# Side-chain swaps in a minibinder for a DUF1844 protein

The target was a DUF1844 domain-containing protein from Actinomycetota.

Target sequence: MSDEFEYDEDSPEMLSDEDLNALRQAPVDIVVCNHLYHMLQLATIHLADTPPRLAEAQLLIDAVGGVVDATGTRLGQPSELIREALTQIQLAFVRASSGQLPTA

Starting binder sequence: SEELKEILRKVLRNPMKHEIKLIRVLLKLRDQGMTKEEAIRILEEVYEEVLRTSGMSPFAIEMNKDYALMNILAILPN

Folding the sequences together gives this model.
Amino acid sequence: MSDEFEYDEDSPEMLSDEDLNALRQAPVDIVVCNHLYHMLQLATIHLADTPPRLAEAQLLIDAVGGVVDATGTRLGQPSELIREALTQIQLAFVRASSGQLPTA
Amino acid sequence: SEELKEILRKVLRNPMKHEIKLIRVLLKLRDQGMTKEEAIRILEEVYEEVLRTSGMSPFAIEMNKDYALMNILAILPN
Repeated sequence: MSDEFEYDEDSPEMLSDEDLNALRQAPVDIVVCNHLYHMLQLATIHLADTPPRLAEAQLLIDAVGGVVDATGTRLGQPSELIREALTQIQLAFVRASSGQLPTA
Repeated sequence: SEELKEILRKVLRNPMKHEIKLIRVLLKLRDQGMTKEEAIRILEEVYEEVLRTSGMSPFAIEMNKDYALMNILAILPN
């Protein structure tokens, strides 16, 4: 007979002490950039929908651009990849918005 | 290292799920003396593997590769 228990599913899974230490040691600029990257990835998901979800993608693009502008050089070298990705996603947005012409 | 390859396979498929583990592995490898150049070579190898085997769009995999690269460049020394 295999053991089967009903666990209390109300309890969230906690970060390990190793995870907390990794977050303390990580340069904060890469942590910021990681979250900006996640927003950019969400924007690409919305742009890839049929039809593209332009309002959702626009919000994410604007949020990333706002953080990049406000933080300037404080994001360090990792931000160069964020800026490159943002440029590519802005181009994809323009292409997607150009394909969504008003119907007559 | 096989530890880096394993986490990079996961990150290239879903970086948001594996953010903290990637950081933890890179900090460990930094302390063991791994360089950016070594890690980038491994990333390129795993990227080619995932591109061939995953069925994900090449654009999505390339974005996830750049995510991994950001972390390698931020954490590992030359």

All structures and outcomes below came from computational prediction, and none was measured in an assay.

## Around target N34, H38 and L81

Step 1 introduced M16Q/N71D into the starting binder, and predicted affinity was lowered. In helix 2, Q16 still lay against target H38, as methionine had, and added a hydrogen bond to it. In helix 4, N71 had packed against target I30 and hydrogen-bonded to target N34, but D71 only grazed them. Binder M63 and N64 also lost their bonds to target Y37 and Q41. Aspartate is charged and lacks asparagine's donor group, which may have mattered, although the two swaps were not separated.

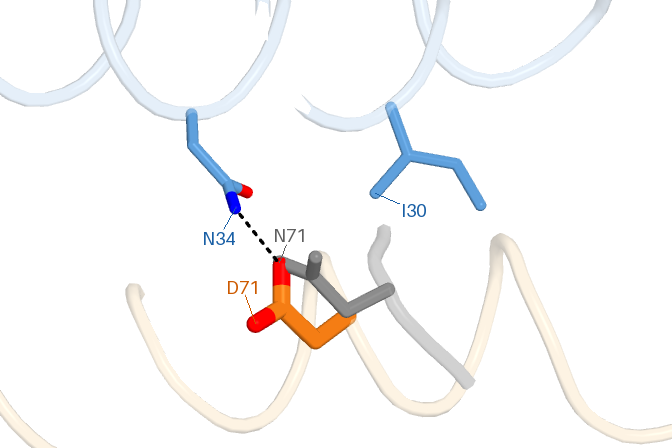
N71D beside target I30 and N34, with the old side chain in gray, the new one in orange and target residues in blue. Here and below, any dashes link polar atoms that lie close in one sampled model; some don't hold up in repeat predictions, and the text doesn't count them.

Relative to the current lead, still the starting design, E19A/M70Y in step 2 gave a far poorer predicted binder. No reliable complex emerged. Binder E19 had hydrogen-bonded to target H38, which alanine's side chain cannot do. Binder M70 had nestled among target C33, Y37, P78, L81 and I82, a largely nonpolar pocket that a rigid tyrosine might have overfilled.

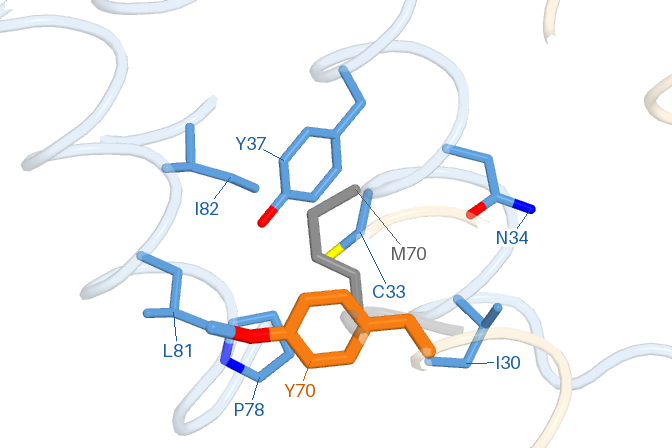
M70Y among target C33, Y37, P78, L81 and I82.

In step 3, L69F/L73V seemed inconsequential for modelled binding, and the lead was unchanged. On helix 4, F69 rested against target L81 as leucine had, while V73 gave up only a marginal contact with the same residue. Position 69 apparently had room for a ring.

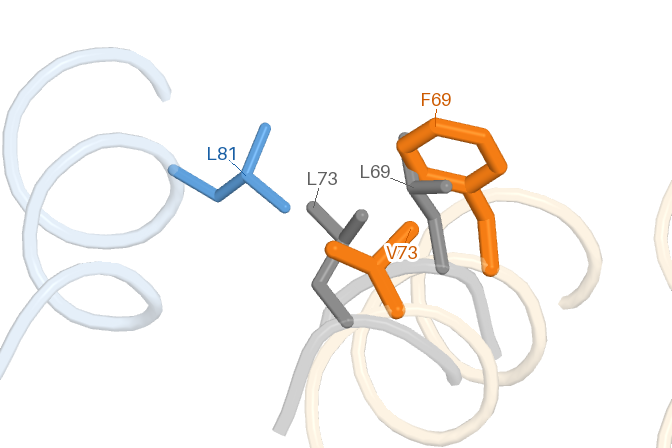
L69F and L73V near target L81.

## Helix 2 and the edge of the site

Given R24I/L27Q in step 4, the model expected diminished binding. Binder R24 had formed salt bridges with target E18 and D19, whereas I24 kept only the packing against target A22. Binder L27 had leaned on target A22 and Q25, but Q27 hardly reached the target. Losing charge complementarity with an acidic patch, losing nonpolar contact, or both could account for the decline.

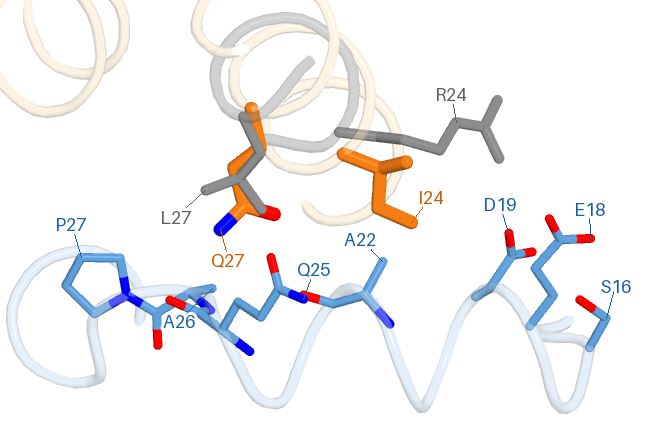
R24I and L27Q near target E18, D19, A22 and Q25.

Step 5 tested P15H/I23M, and predicted affinity fell sharply. The binder could no longer be placed with confidence. Its P15 had only brushed target H38 and Q41, while I23 had sat against target A22 and A26. Replacing proline frees the backbone and methionine is more flexible than isoleucine, but no modelled contacts were available to show whether either effect mattered.

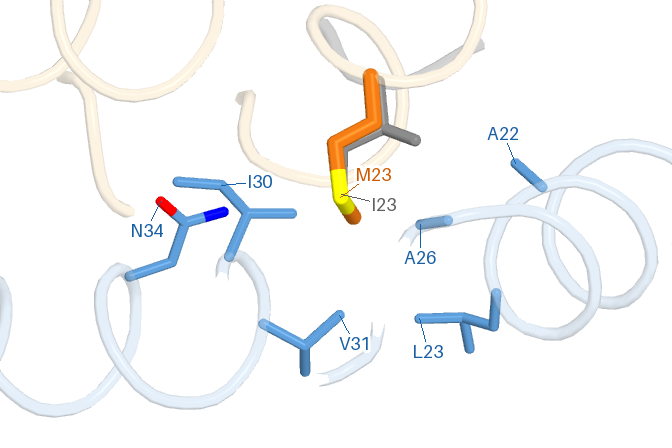
I23M near target A22, L23 and A26.

Compared with the current lead, R24Y/G55K/E62R/N71F in step 6 made a much poorer predicted binder, again without a dependable pose. Binder G55, in a loop, and E62, in helix 4, had made no lasting target contact. The other swaps put aromatic rings in place of the arginine paired with target E18 and D19 and the asparagine bonded to target N34. Those polar losses were plausible causes, though neither was isolated.

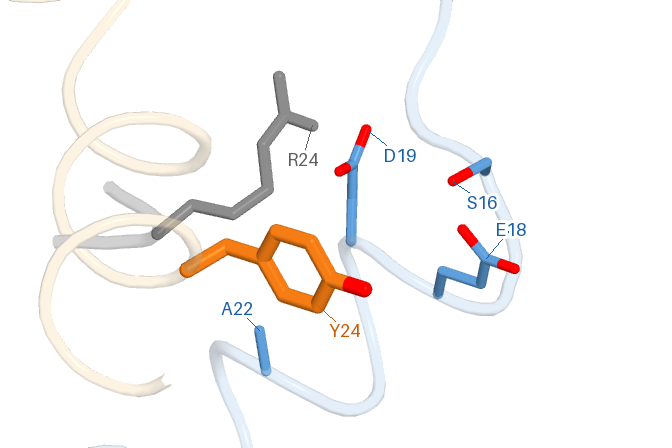
R24Y near target E18, D19 and A22.

## Helix 4 and the center of the site

In step 7, R24H/E62S/N64G/M70L appeared unfavorable to predicted binding. Binder H24 traded the salt bridges for a hydrogen bond to the backbone of target A22, and position 62 remained out of contact. G64 lost asparagine's bond to target Q41. L70 retained target Y37 and L81 but no longer reached C33, P78 or I82, suggesting that the shorter, branched side chain filled the pocket less completely.

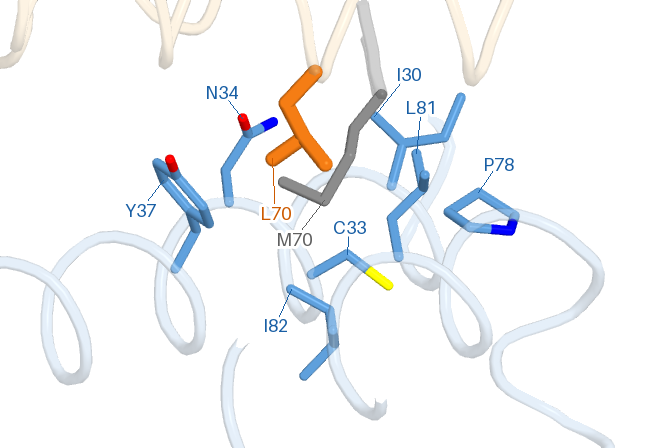
M70L among target C33, Y37, P78, L81 and I82.

With A60R/L69Y in step 8, the model expected improved binding, and this design became the current lead. Binder A60 had made no steady contact, whereas the long R60 side chain reached target T44, lying along it and forming a hydrogen bond. Y69 preserved the packing against target L81. The new contact and the neutral result of step 3 pointed toward arginine as the contributor, but it was never tested alone.

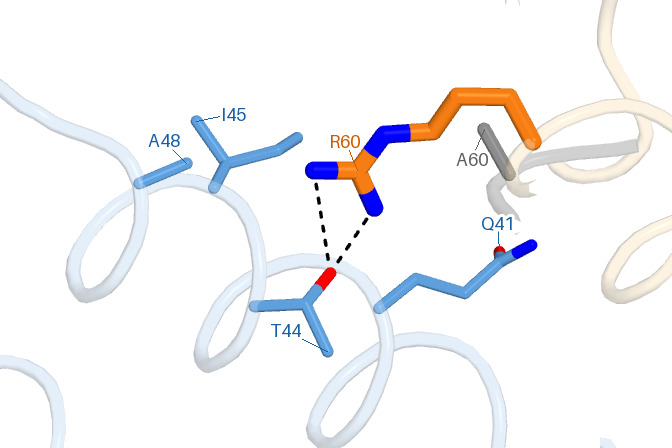
A60R near target Q41, T44, I45 and A48.

Step 9 placed P15H/E19Q/R24Y/K36E in the new lead, and computed affinity was greatly reduced. No trustworthy pose was found. Binder E19, which in this lead bonded to target H35, lost its charge, as did R24 opposite target E18 and D19. Binder P15 had been a marginal contact, and K36 in helix 3 had made none. P15H and R24Y had each appeared in an earlier steep decline, but always with other swaps.

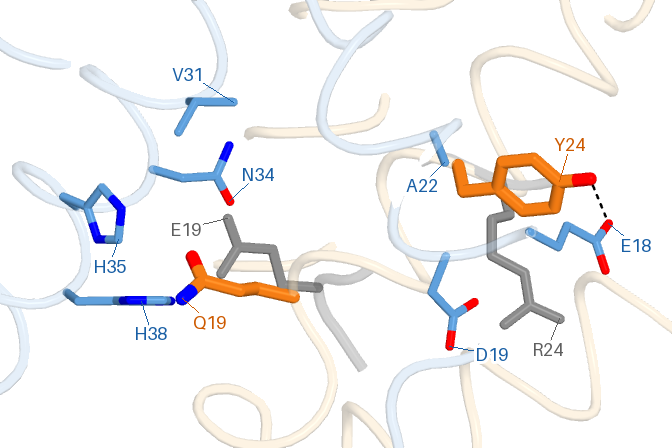
R24Y and E19Q near target E18, D19, A22, H35 and H38.

Relative to the current lead, M70V alone in step 10 yielded a poorer predicted binder. Methionine had touched target I30, C33, N34, Y37, P78, L81 and I82, but valine reached only I30 and P78. Binder M63 also lost its backbone bond to target Y37. In this arrangement of the helix, valine was probably too short for the pocket.

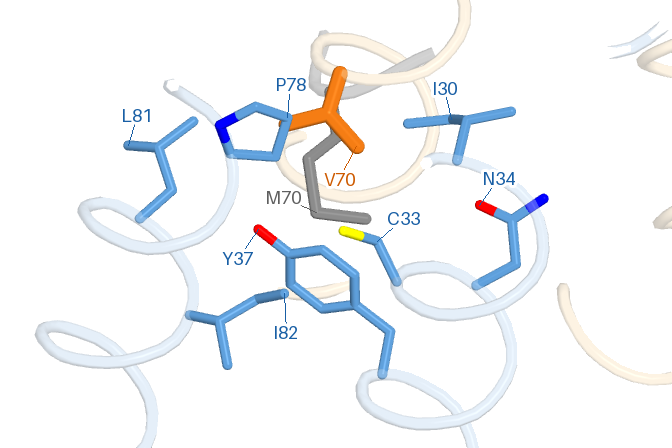
M70V among target I30, C33, Y37, P78, L81 and I82.

In step 11, A74G seemed unfavorable to modelled binding. The methyl group of binder A74 had rested on target I30, which glycine merely skimmed. Binder M70 and N71 also lost contact with I30, and binder F59 with target T44. The methyl may have helped seat helix 4 in this lead.

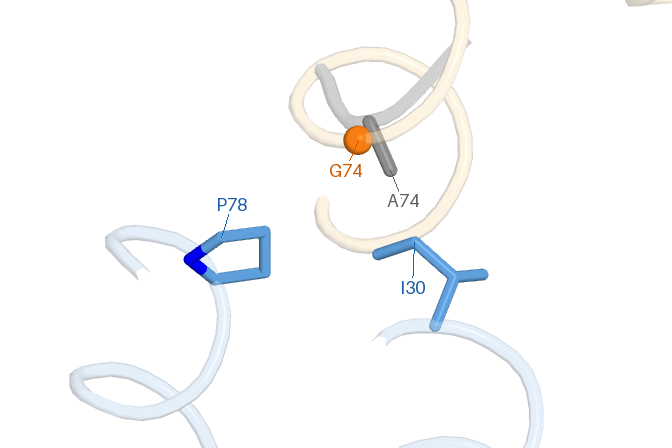
A74G near target I30 and P78.

Given Y67H/I75Y in step 12, the model expected greatly diminished binding. Binder Y67 had stacked against target N34, Y37 and H38. The smaller H67 hydrogen-bonded to N34 and H38 and still contacted Y37. Y75 reached target L23 and A26, where isoleucine had only grazed target P27. The binder shifted, however, with E19 losing target H35 and I20 losing target D19 and L23. The new bonds apparently did not compensate for the rearrangement.

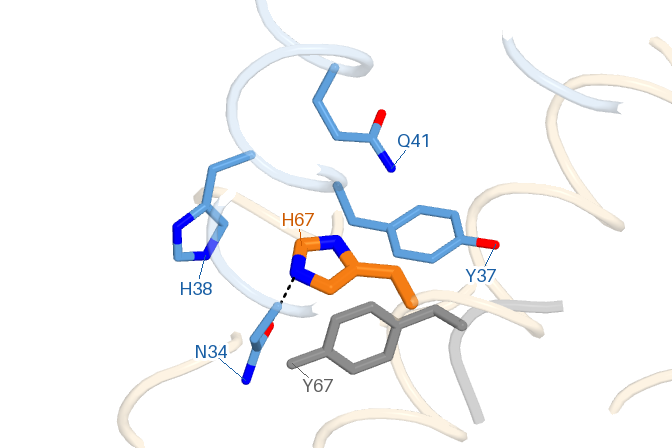
Y67H near target N34, Y37, H38 and Q41.

Step 13 examined R60K/N71S, and predicted affinity dropped steeply, leaving no credible pose. Both swaps altered hydrogen-bonding residues of helix 4. Lysine kept the charge of R60 but not the guanidinium group available to target T44, and serine may have been too short to replace N71 against target I30 and N34.

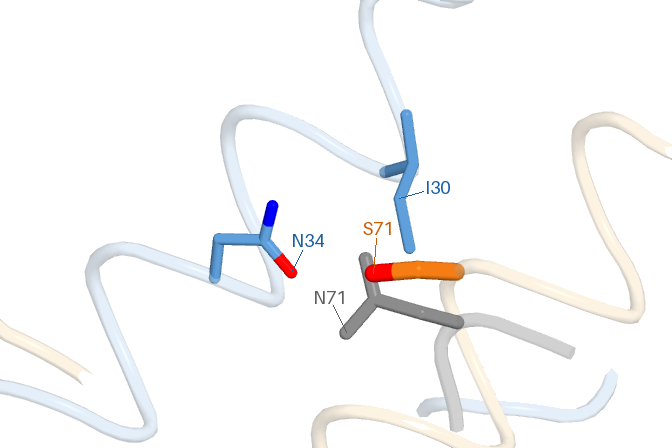
N71S near target I30 and N34.

Against the current lead, N64V in step 14 made a far poorer predicted binder. Binder N64 had hydrogen-bonded to target Q41, while V64 offered only a backbone bond to target Y37. Binder E19 also lost target H35, and M70 lost target Y37. Like glycine in step 7, valine lacked a polar side chain, so the amide probably helped hold this pose.

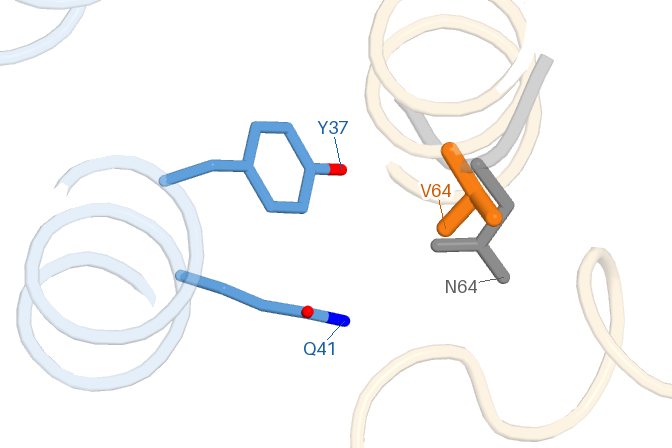
N64V near target Y37 and Q41.

## The C-terminal end of helix 4

In step 15, Y67H/M70V/A74G/I75Y appeared favorable to predicted binding, and the design became the current lead. These were the swaps that had lowered the prediction in steps 10, 11 and 12. Together they shifted the binder. H67 now bonded to target N34 and Q41, V70 lay against target Y37 and P78, G74 made only glancing contacts, and Y75 rested on target P27. Binder F59 gained target A85 and Q88, and P15 gained target Q41, although E19 and I20 lost the same contacts as in step 12.

Smaller residues at 67, 70 and 74 may have let helix 4 settle in a way that no subset tested had allowed. The gain belonged to the combination.

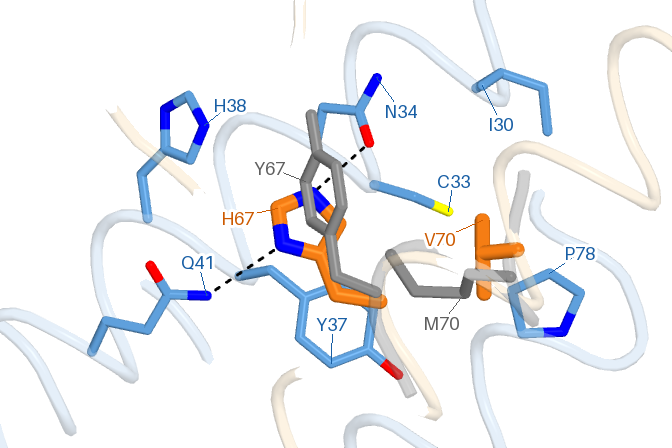
M70V and Y67H near target N34, Y37, Q41 and P78.

With Y47A/R60A/H67F/V70M in step 16, the model expected much weaker binding. Binder position 47, in helix 3, touched the target in neither form, and R60 had by now been only a light contact with target T44 and I45. F67 packed against target N34, Y37 and H38 but could not make histidine's hydrogen bonds. M70 regained much of its former pocket, yet the pose moved, and binder F59 and M63 both left target A85. Restoring bulk may have undone the new seating of the helix.

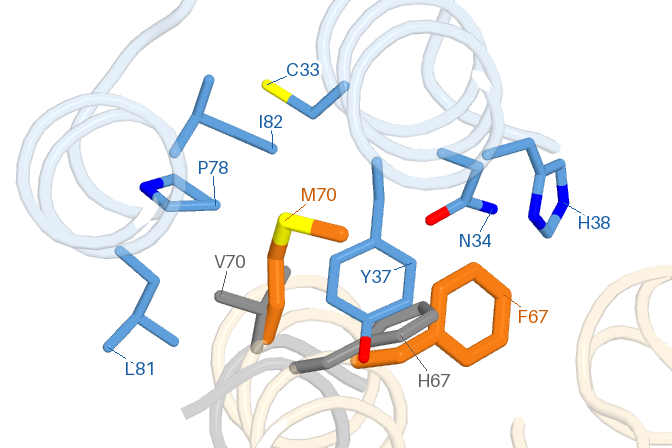
V70M and H67F near target C33, N34, Y37, H38, P78 and L81.

Step 17 introduced V70F alone, and predicted affinity was sharply lowered. The model found no convincing placement. Binder V70 had fitted against target Y37 and P78, where a phenyl ring was probably too large. This agreed with the result for tyrosine in step 2, although that swap had not been tested singly.

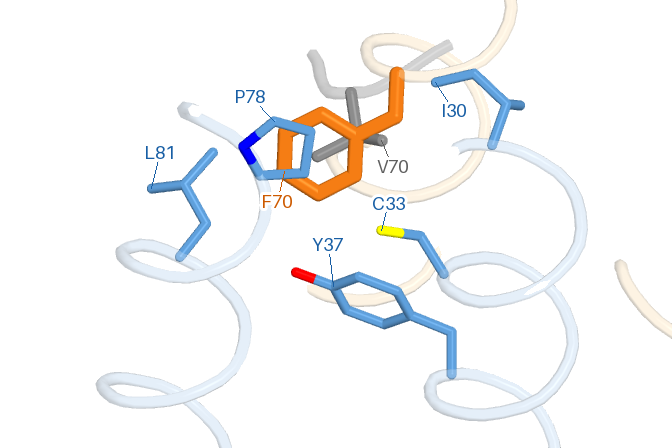
V70F among target I30, C33, Y37, P78 and L81.

## Helix 2 at position 20

Relative to the current lead, I20P in step 18 gave a better predicted binder and was carried forward. Neither isoleucine nor proline made steady target contact here. Elsewhere, binder M16 gained a backbone hydrogen bond to target Q41 and V70 reached target C33, while M63 lost its packing against Q41. Proline may have bent helix 2 and repositioned M16, but the contacts did not establish the cause.

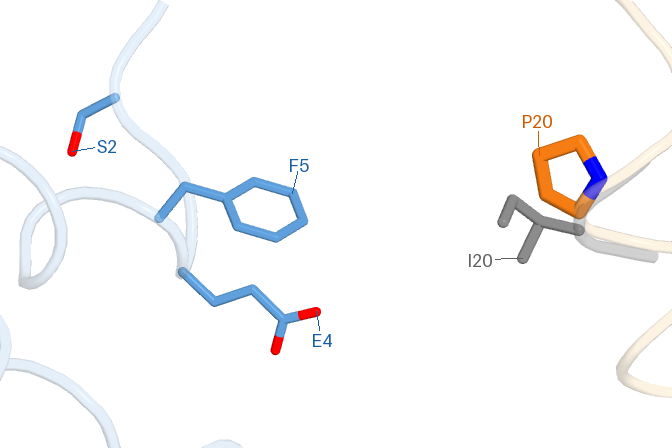
I20P with target S2, E4 and F5.

## The resulting interface

The step 18 design was the best overall. It carried I20P/A60R/Y67H/L69Y/M70V/A74G/I75Y, had a confidently modelled interface, and was predicted to bind far better than the starting design.

Final binder sequence: SEELKEILRKVLRNPMKHEPKLIRVLLKLRDQGMTKEEAIRILEEVYEEVLRTSGMSPFRIEMNKDHAYVNILGYLPN

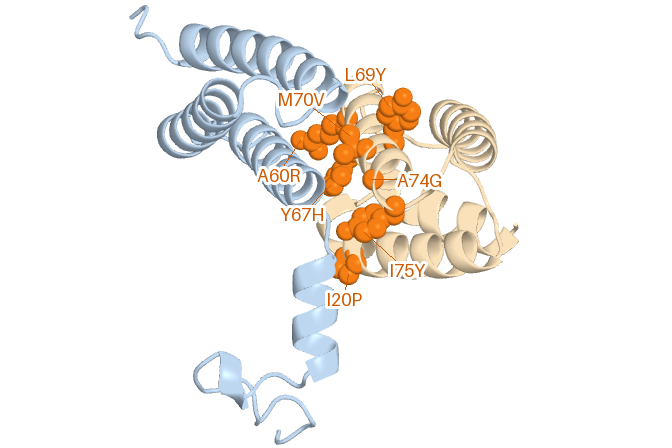
The final complex, with the target in pale blue, the binder in pale orange and side chains that differ from the start as orange spheres.

The predictions favored a binder whose helix 4 laid nonpolar side chains along the target. Binder F59 covered target A85, Q88 and I89, M63 covered target Y37, L40 and A85, and V70 sat among target I30, C33, Y37 and P78. Binder D66 and Y69 flanked target L81, and Y75 rested on target P27. Position 69 tolerated either leucine or an aromatic ring.

The favored polar contacts centered on target N34, which bonded to binder H67 and N71. Every design that replaced N71 fared worse, though each carried other swaps. From helix 2, binder E19 bonded to target H38, while P15 and M16 met target Q41. Binder R24, R60 and N64 made polar contacts in earlier leads and were retained, but they were not among the final interface contacts.

The predictions argued against an aromatic ring at binder position 70 and against removing the hydrogen-bonding side chains at 64 and 71 or, less certainly, the glutamate at 19. Preferred size depended on the pose. Methionine at 70 and alanine at 74 suited the original arrangement, whereas valine and glycine were favored only together with H67 and Y75.